# Fitting a helical minibinder to a monooxygenase

A surface that mixes greasy and charged side chains poses a chemical problem: a binder has to cover the hydrocarbon without stranding polar groups away from water. Our target, an antibiotic biosynthesis monooxygenase from Hyphomicrobiales, presents such a mixture across its helices and strands.

The target sequence is: MTQTPTKITAILTAHLGKAAELRTLLVGMAPLCRAEPGNLRWDVWRDRTHGERYVLDELYKDAAAVEAHRMTSHYQSYLAKIPELAERTAWILEAVEVV

The starting 94-residue minibinder is: QLFRSKNGEDVNLSRAEMLELIREFLRGLRQNLSDEEIISMPERQYVGVFKAFLKQHGVNLSPEQMEEIVRLLRRAVRRFQREARARARARQQQ

A model of the two together, with the target as the first chain:
């Protein structure tokens, strides 16, 4: 059975004065996401020169795992909170050359 | 402006106020979701996210009002997704 990993990269740029709250939200989500059966990675990175910008490095075993992630209550709560905290852009990516 | 409940009691929203909340909710999603994400999200997920939105803004509704606003939301979501599909098609042609 072939598994095709799916990567999501998201960039979140906090609104003025919201960077600390955004950081707290993202850090709090990480263990919940990592506990999802199909999650392989859910890491929070910060831009070193733009401290209000965070990058999510997400990896899932397949597309079904991404769909399951999107149905979790912690993902739904995150989506409800984000517009007040940040501008978000996300890409669903497939591997071209990865190890 | 959101309609926060006092002391945890239910608020009684007019239809116009319900539509205002829905517009604010969808405006936030429009700013933070790609068209592809908007299109692929099933209506039940929009309902779940909307209920989380109400909770975080302290809006408590009676069961009857919740049923009404969810009905309005589902209609608005169908329109929202149609618009996202139209935008996606326009990009494919360019």
């Amino acid at each position: 059975m072939t598994q095709t990993p799916t990567k999501i990269t998201a960039i979140l740029t906090a609104h003025l004065g919201k960077a600390a709250e955004l950081r707290t939200l993202l850090v709090g989500m990480a263990p919940l996401c990592r506990a999802e059966p199909g999650n392989l990675r859910w890491d929070v990175w910060r831009d070193r020169t733009h401290g209000e910008r965070y990058v999510l490095d997400e990896l899932y075993k397949d597309a079904a795992a991404v769909e399951a992630h999107r149905m979790t209550s912690h993902y739904q709560s995150y989506l409800a909170k984000i517009p007040e905290l940040a501008e978000r852009t996300a890409w669903i990516l497939e591997a071209v050359e990865v190890v | 402006q959101l309609f926060r409940s006092k002391n945890g009691e239910d608020v009684n929203l007019s239809r116009a106020e319900m539509l205002e909340l829905i517009r604010e909710f969808l405006r936030g999603l429009r700013q933070n979701l790609s068209d592809e994400e908007i299109i692929s999200m099933p209506e039940r997920q929009y309902v779940g996210v909307f209920k989380a939105f109400l909770k975080q803004h302290g809006v408590n509704l009676s069961p009857e009002q919740m049923e009404e606003i969810v009905r309005l939301l589902r209609r608005a979501v169908r329109r929202f997704q149609r618009e996202a599909r139209a935008r996606a098609r326009a990009r494919q042609q360019q």

All structures and binding effects here are computed, and none is measured. Each variant is compared with the baseline, the best design up to that point.

## 1. What do a glutamate and two leucines do?

Swapping Q to E at position 31, F to L at 53 and Q to L at 56 sharply reduces predicted binding. Originally, the binder's Q31 and F53 only graze target R88 and A80, while Q56 rests against target K81. The variant has no reliable modelled pose, so the cause is unclear.

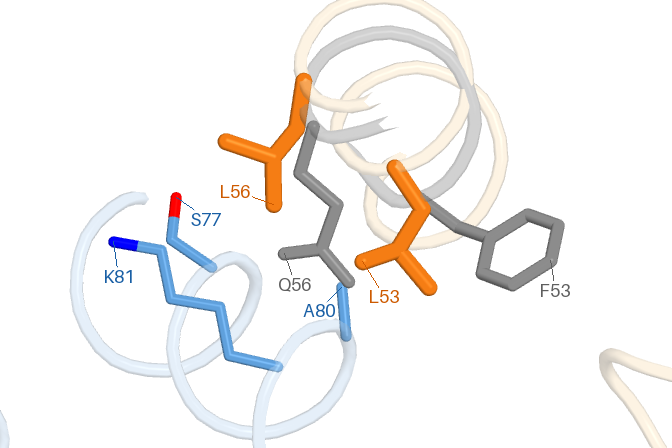
Q to L at 56 and F to L at 53, overlaid on the baseline pose near target S77, A80 and K81, with old side chains gray, new ones orange and target residues blue. Here and below, any dashes link polar atoms that lie close in one sampled model; the discussion ignores those that don't recur across predictions.

## 2. How does a ring fare at position 32?

With N to F at position 32, predicted affinity is much higher. At this spot in the binder's first helix, asparagine touches target I82 and R88 and hydrogen-bonds to R88 and the A86 backbone. Phenylalanine gives up those bonds but extends the packing to target L12, L79 and P83. Covering this hydrophobic cluster probably more than repays the loss. F32 joins the baseline.

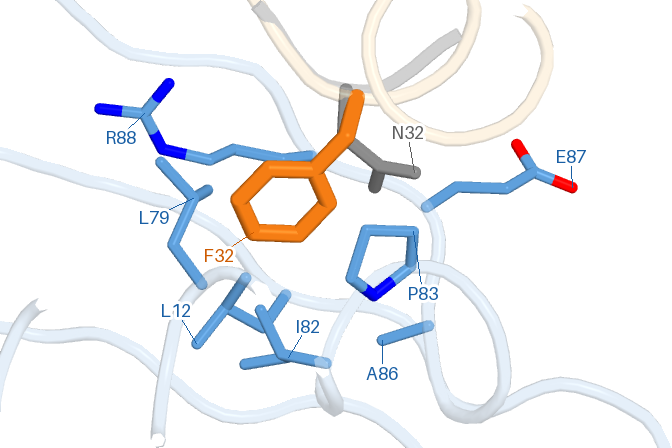
N to F at 32, among target L12, L79, I82, P83 and R88.

## 3. What happens with three swaps along the third helix?

R to M at position 44, Q to V at 56 and H to K at 57 together lower predicted affinity. M44 loses arginine's contact with target M71, and V56 trades a hydrogen bond to the target's S77 backbone for packing against K81. K57 forms a salt bridge with target E84, but binder E24 now lies near that same acid. Repulsion and lost contacts may outweigh the bridge.

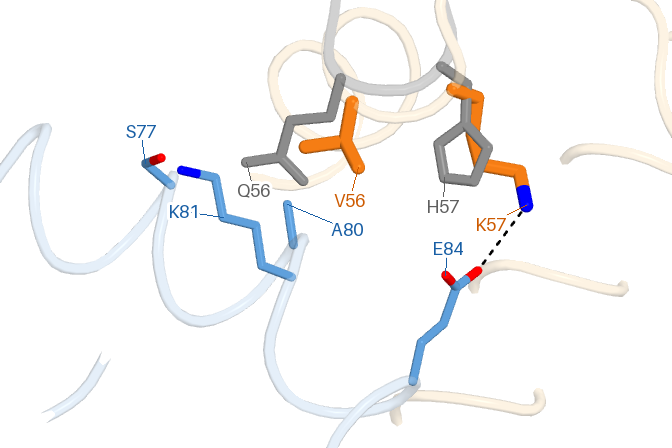
Q to V at 56 and H to K at 57, beside target S77, K81 and E84.

## 4. Does branching matter at position 33?

Changing L to I at position 33 reduces predicted binding. In this binder loop, either side chain only brushes target L79 and R88, so the contacts offer no explanation. L33 stays.

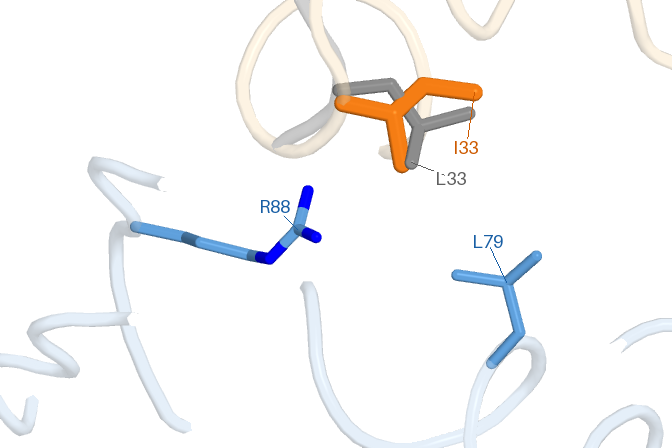
L to I at 33, near target L79 and R88.

## 5. What do a leucine and two arginines change?

Q to L at position 45, H to R at 57 and A to R at 88 are together expected to enhance affinity. In the third helix, L45 keeps glutamine's packing against target R70 and M71 and adds Q76. R57 turns a hydrogen bond with target E84 into a salt bridge, while the binder's residue 88 makes no lasting contact before or after. Both packing and charge pairing could contribute, and all three swaps carry forward.

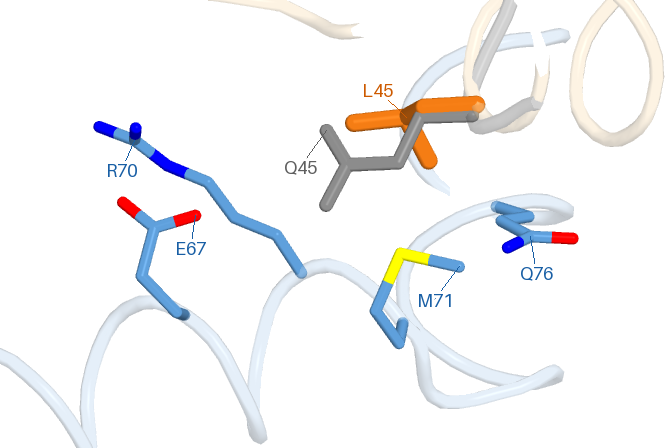
Q to L at 45, with target R70, M71 and Q76.

## 6. What comes of editing two loops?

With N to T at position 12 and S to I at 34, predicted affinity increases. Binder residue 12 stays off the interface, but I34 reaches target A90 and I92, where serine has no steady contact. Binder Q31 and F32 also gain hydrogen bonds to target A86 and R88, although M41 and L45 each shed a contact. Burying hydrocarbon against the target's strand is a plausible source of the gain. Both swaps enter the baseline.

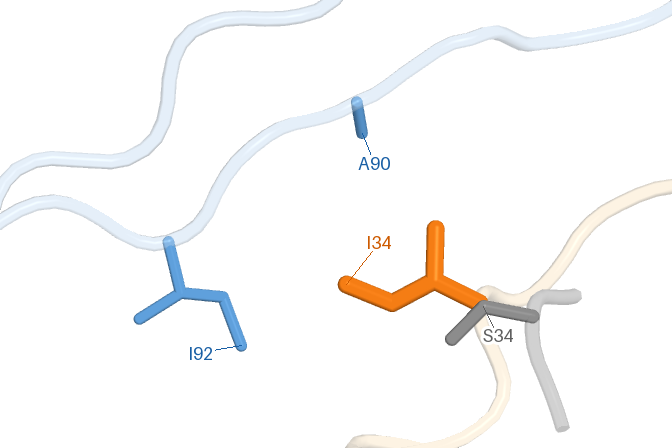
S to I at 34, beside target A90 and I92.

## 7. How do changes across three helices combine?

F to L at position 32, S to Q at 40 and G to S at 48 lower predicted affinity. L32 keeps most of the ring's partners but falls short of target L12. Q40 preserves serine's hydrogen bond to target R70 and adds packing, while residue 48 still just skims target Q76. A less complete fit in the hydrophobic cluster may be responsible, though no swap is tested alone.

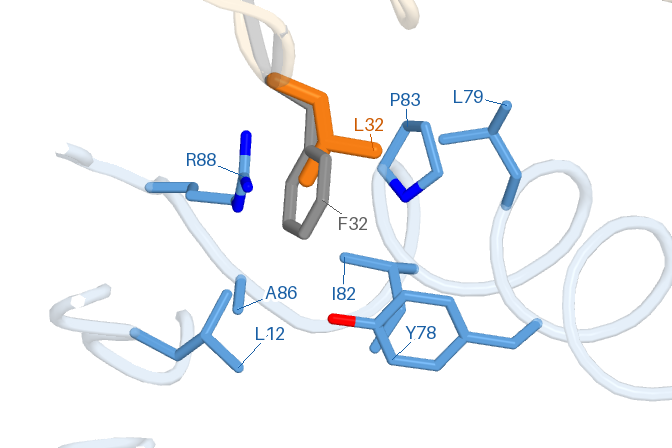
F to L at 32, among target L12, L79, I82, P83 and R88.

## 8. What about larger residues at 29 and 56?

For L to F at position 29 with Q to R at 56, predicted affinity decreases. F29 touches target L79, just as leucine does. R56 gains a salt bridge with target E84, but forfeits glutamine's hydrogen bond to the S77 backbone and brings positive charge near target K81. That trade may cost more than it earns.

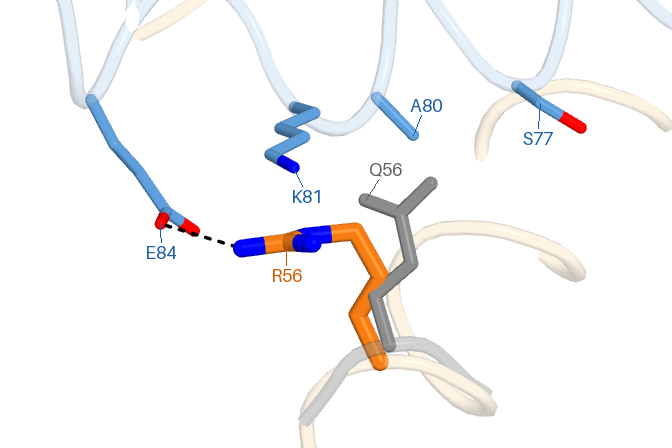
Q to R at 56, near target S77, A80, K81 and E84.

## 9. How does methionine compare at position 45?

L to M at position 45 leaves predicted binding essentially unchanged. Leucine now lies against target R70, Y75 and Q76, and methionine keeps the first two. The patch seems to accept either similarly sized nonpolar side chain. The baseline retains leucine.

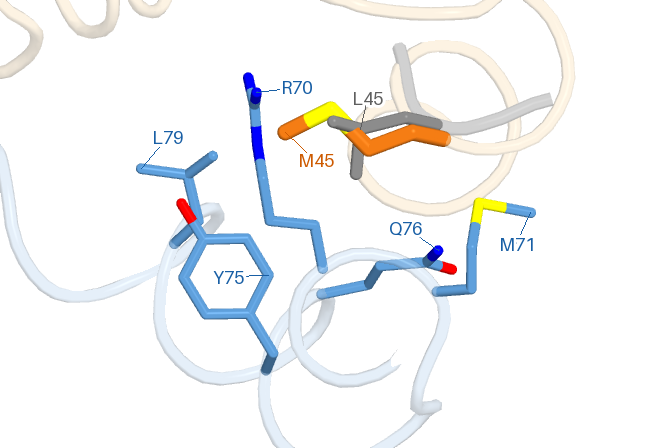
L to M at 45, beside target R70, Y75 and Q76.

## 10. What if polar and nonpolar roles are reversed?

Q to F at position 31, S to I at 40 and V to E at 49 greatly reduce predicted binding, and no dependable pose emerges. In the baseline, Q31 hydrogen-bonds to the target's A86 backbone, S40 bonds to target R70, and V49 nestles against target Q76, L79 and A80. The swaps remove two hydrogen-bonding side chains and put a charge at a largely greasy contact, any of which could hurt.

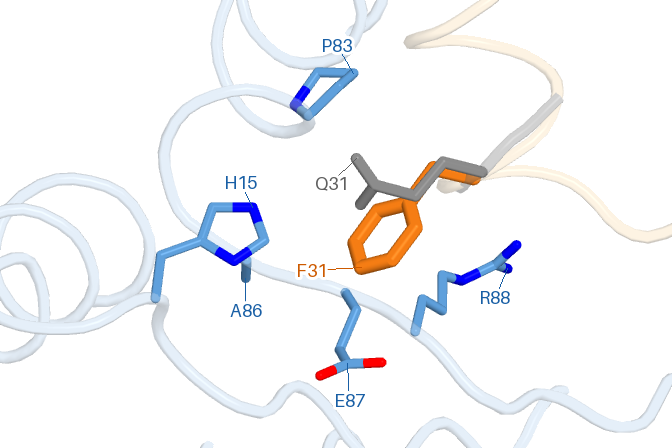
Q to F at 31, overlaid on the baseline pose near target A86, E87 and R88.

## 11. How does the third helix take lysine, phenylalanine and leucine?

With R to K at position 44, L to F at 45 and R to L at 57, predicted affinity is far lower. K44 still meets target M71, and F45 gains target M71 and L79 while losing Q76. However, L57 cannot pair with target E84, and binder S40 and Q56 lose their hydrogen bonds. Extra packing apparently fails to replace these polar links.

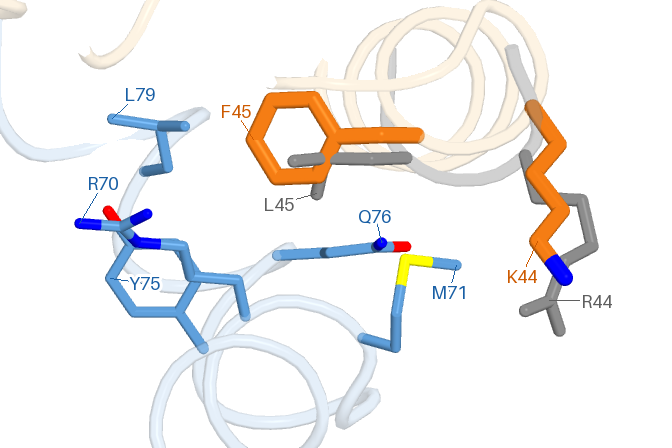
L to F at 45 and R to K at 44, with target R70, M71, Y75 and L79.

## 12. What happens when two leucines gain polar groups?

L to Y at position 29 and L to K at 45 are expected to reduce affinity substantially. The leucines cover target L79 and the R70, Y75 and Q76 patch, respectively. The variant cannot be placed with confidence, but lysine's positive charge near target R70 is one possible liability.

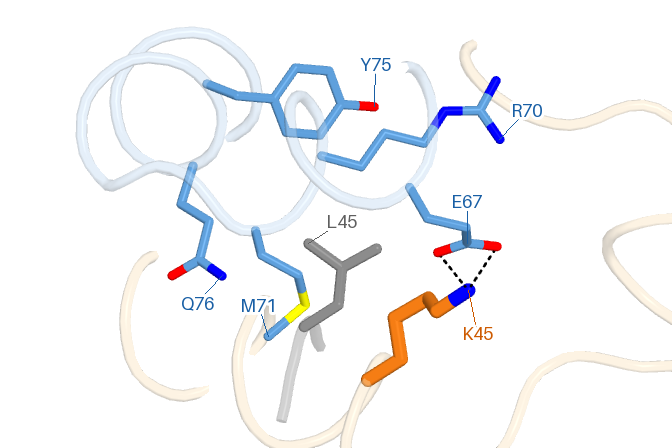
L to K at 45, near target R70, Y75 and Q76.

## 13. What do tyrosine and glutamine do in the second helix?

Predicted affinity decreases steeply with E to Y at position 37 and S to Q at 40. The baseline's E37 forms salt bridges with target R70 and R88, and S40 also bonds to R70. No convincing pose remains. Since Q40 can hold that bond in variant 7, the missing negative charge is the likelier cause.

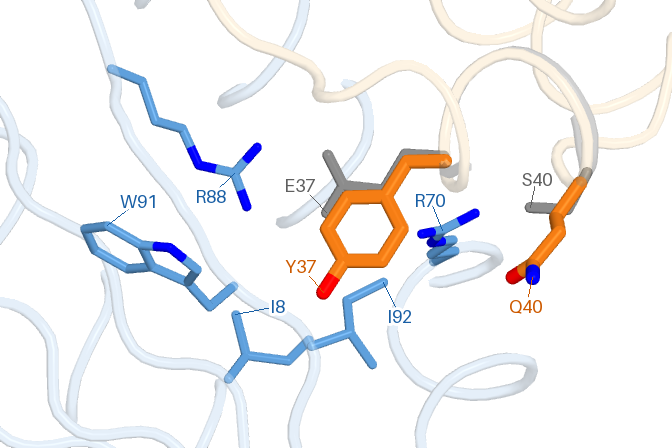
E to Y at 37 and S to Q at 40, overlaid on the baseline pose near target R70 and R88.

## 14. Does the charge at position 44 matter?

With R to E at position 44 and L to I at 45, predicted binding is about the same. E44 loses target M71, but I45 picks it up while leaving R70 and Y75, and binder M41 gains target Y75 and L79. Neighbors seem to compensate, suggesting that R44's charge is dispensable here. The baseline stands.

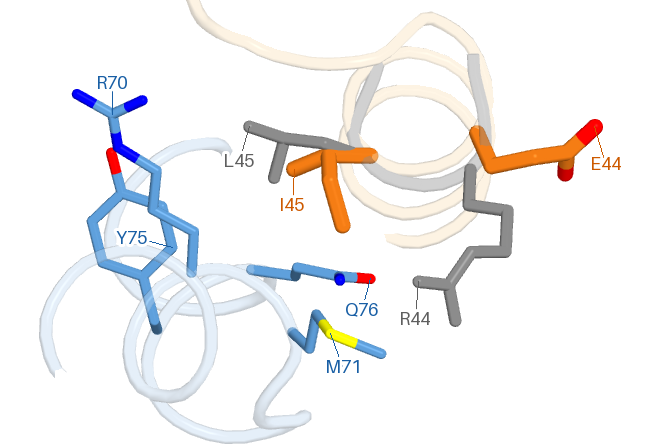
L to I at 45 and R to E at 44, beside target R70, M71, Y75 and Q76.

## 15. Does the length of the acid at 37 matter?

E to D at position 37 lowers predicted affinity. Aspartate, one carbon shorter, keeps the salt bridge to target R88 but loses R70. Binder S40 also lets go of R70, and I34 leaves target A90 and I92. With charge held constant, this single swap points to the importance of reach.

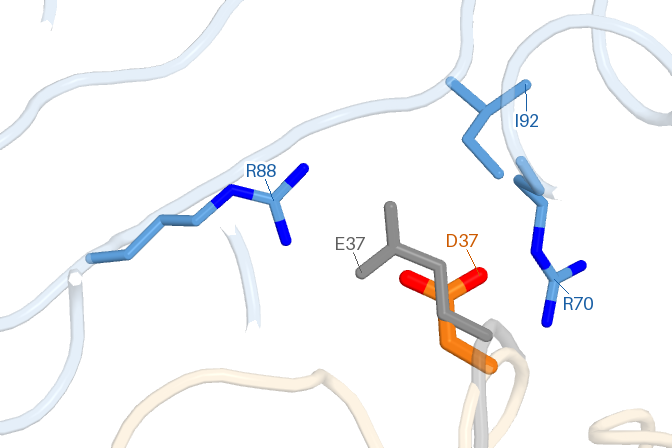
E to D at 37, with target R70, R88 and I92.

## 16. How do two tryptophans and an asparagine fare?

R to W at position 44, L to W at 45 and V to N at 49 strongly reduce predicted binding. The original residues pack along the target from R70 to A80, whereas the variant has no trustworthy pose. Crowding by adjacent rings, or a polar amide facing target L79, could be responsible.

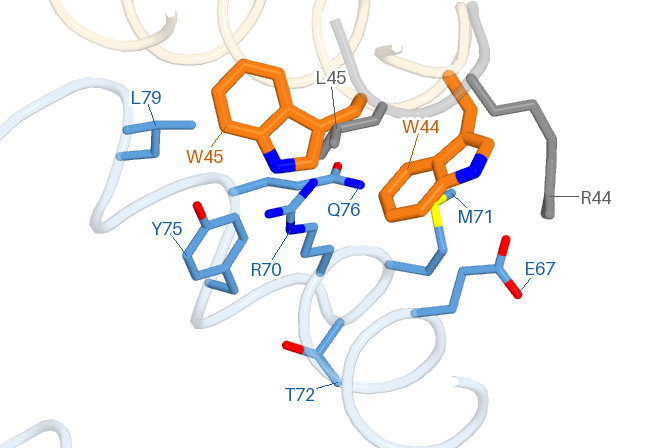
L to W at 45 and R to W at 44, overlaid on the baseline pose near target R70, M71 and Y75.

## What does this target want from a binder?

The best design is variant 6, with a confidently modelled interface and much higher predicted affinity than the start.

Its sequence is: QLFRSKNGEDVTLSRAEMLELIREFLRGLRQFLIDEEIISMPERLYVGVFKAFLKQRGVNLSPEQMEEIVRLLRRAVRRFQREARARRRARQQQ

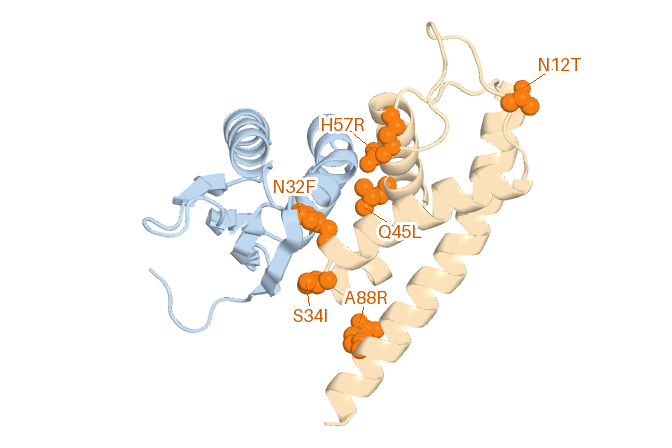
The final complex, with the target pale blue, the binder pale orange and side chains that differ from the start as orange spheres.

The predictions favor an aromatic ring at binder position 32, covering target L12, L79, I82 and P83, and an acid at 37 long enough to reach both target R70 and R88. Single swaps support both choices.

Around these, the modelled interface uses medium-sized nonpolar residues: L29 and L33 on target L79, I34 on A90 and I92, leucine or methionine at 45 against R70 and Y75, and V49 on L79 and A80. Binder Q31, S40 and Q56 supply hydrogen bonds, and R57 pairs with target E84. Position 44 appears more forgiving.

The predictions argue against shortening E37 or putting isoleucine at 33. More tentatively, because the swaps come in groups, they disfavor large rings or positive charge at 45, polar residues at 49, and replacing Q56 or R57.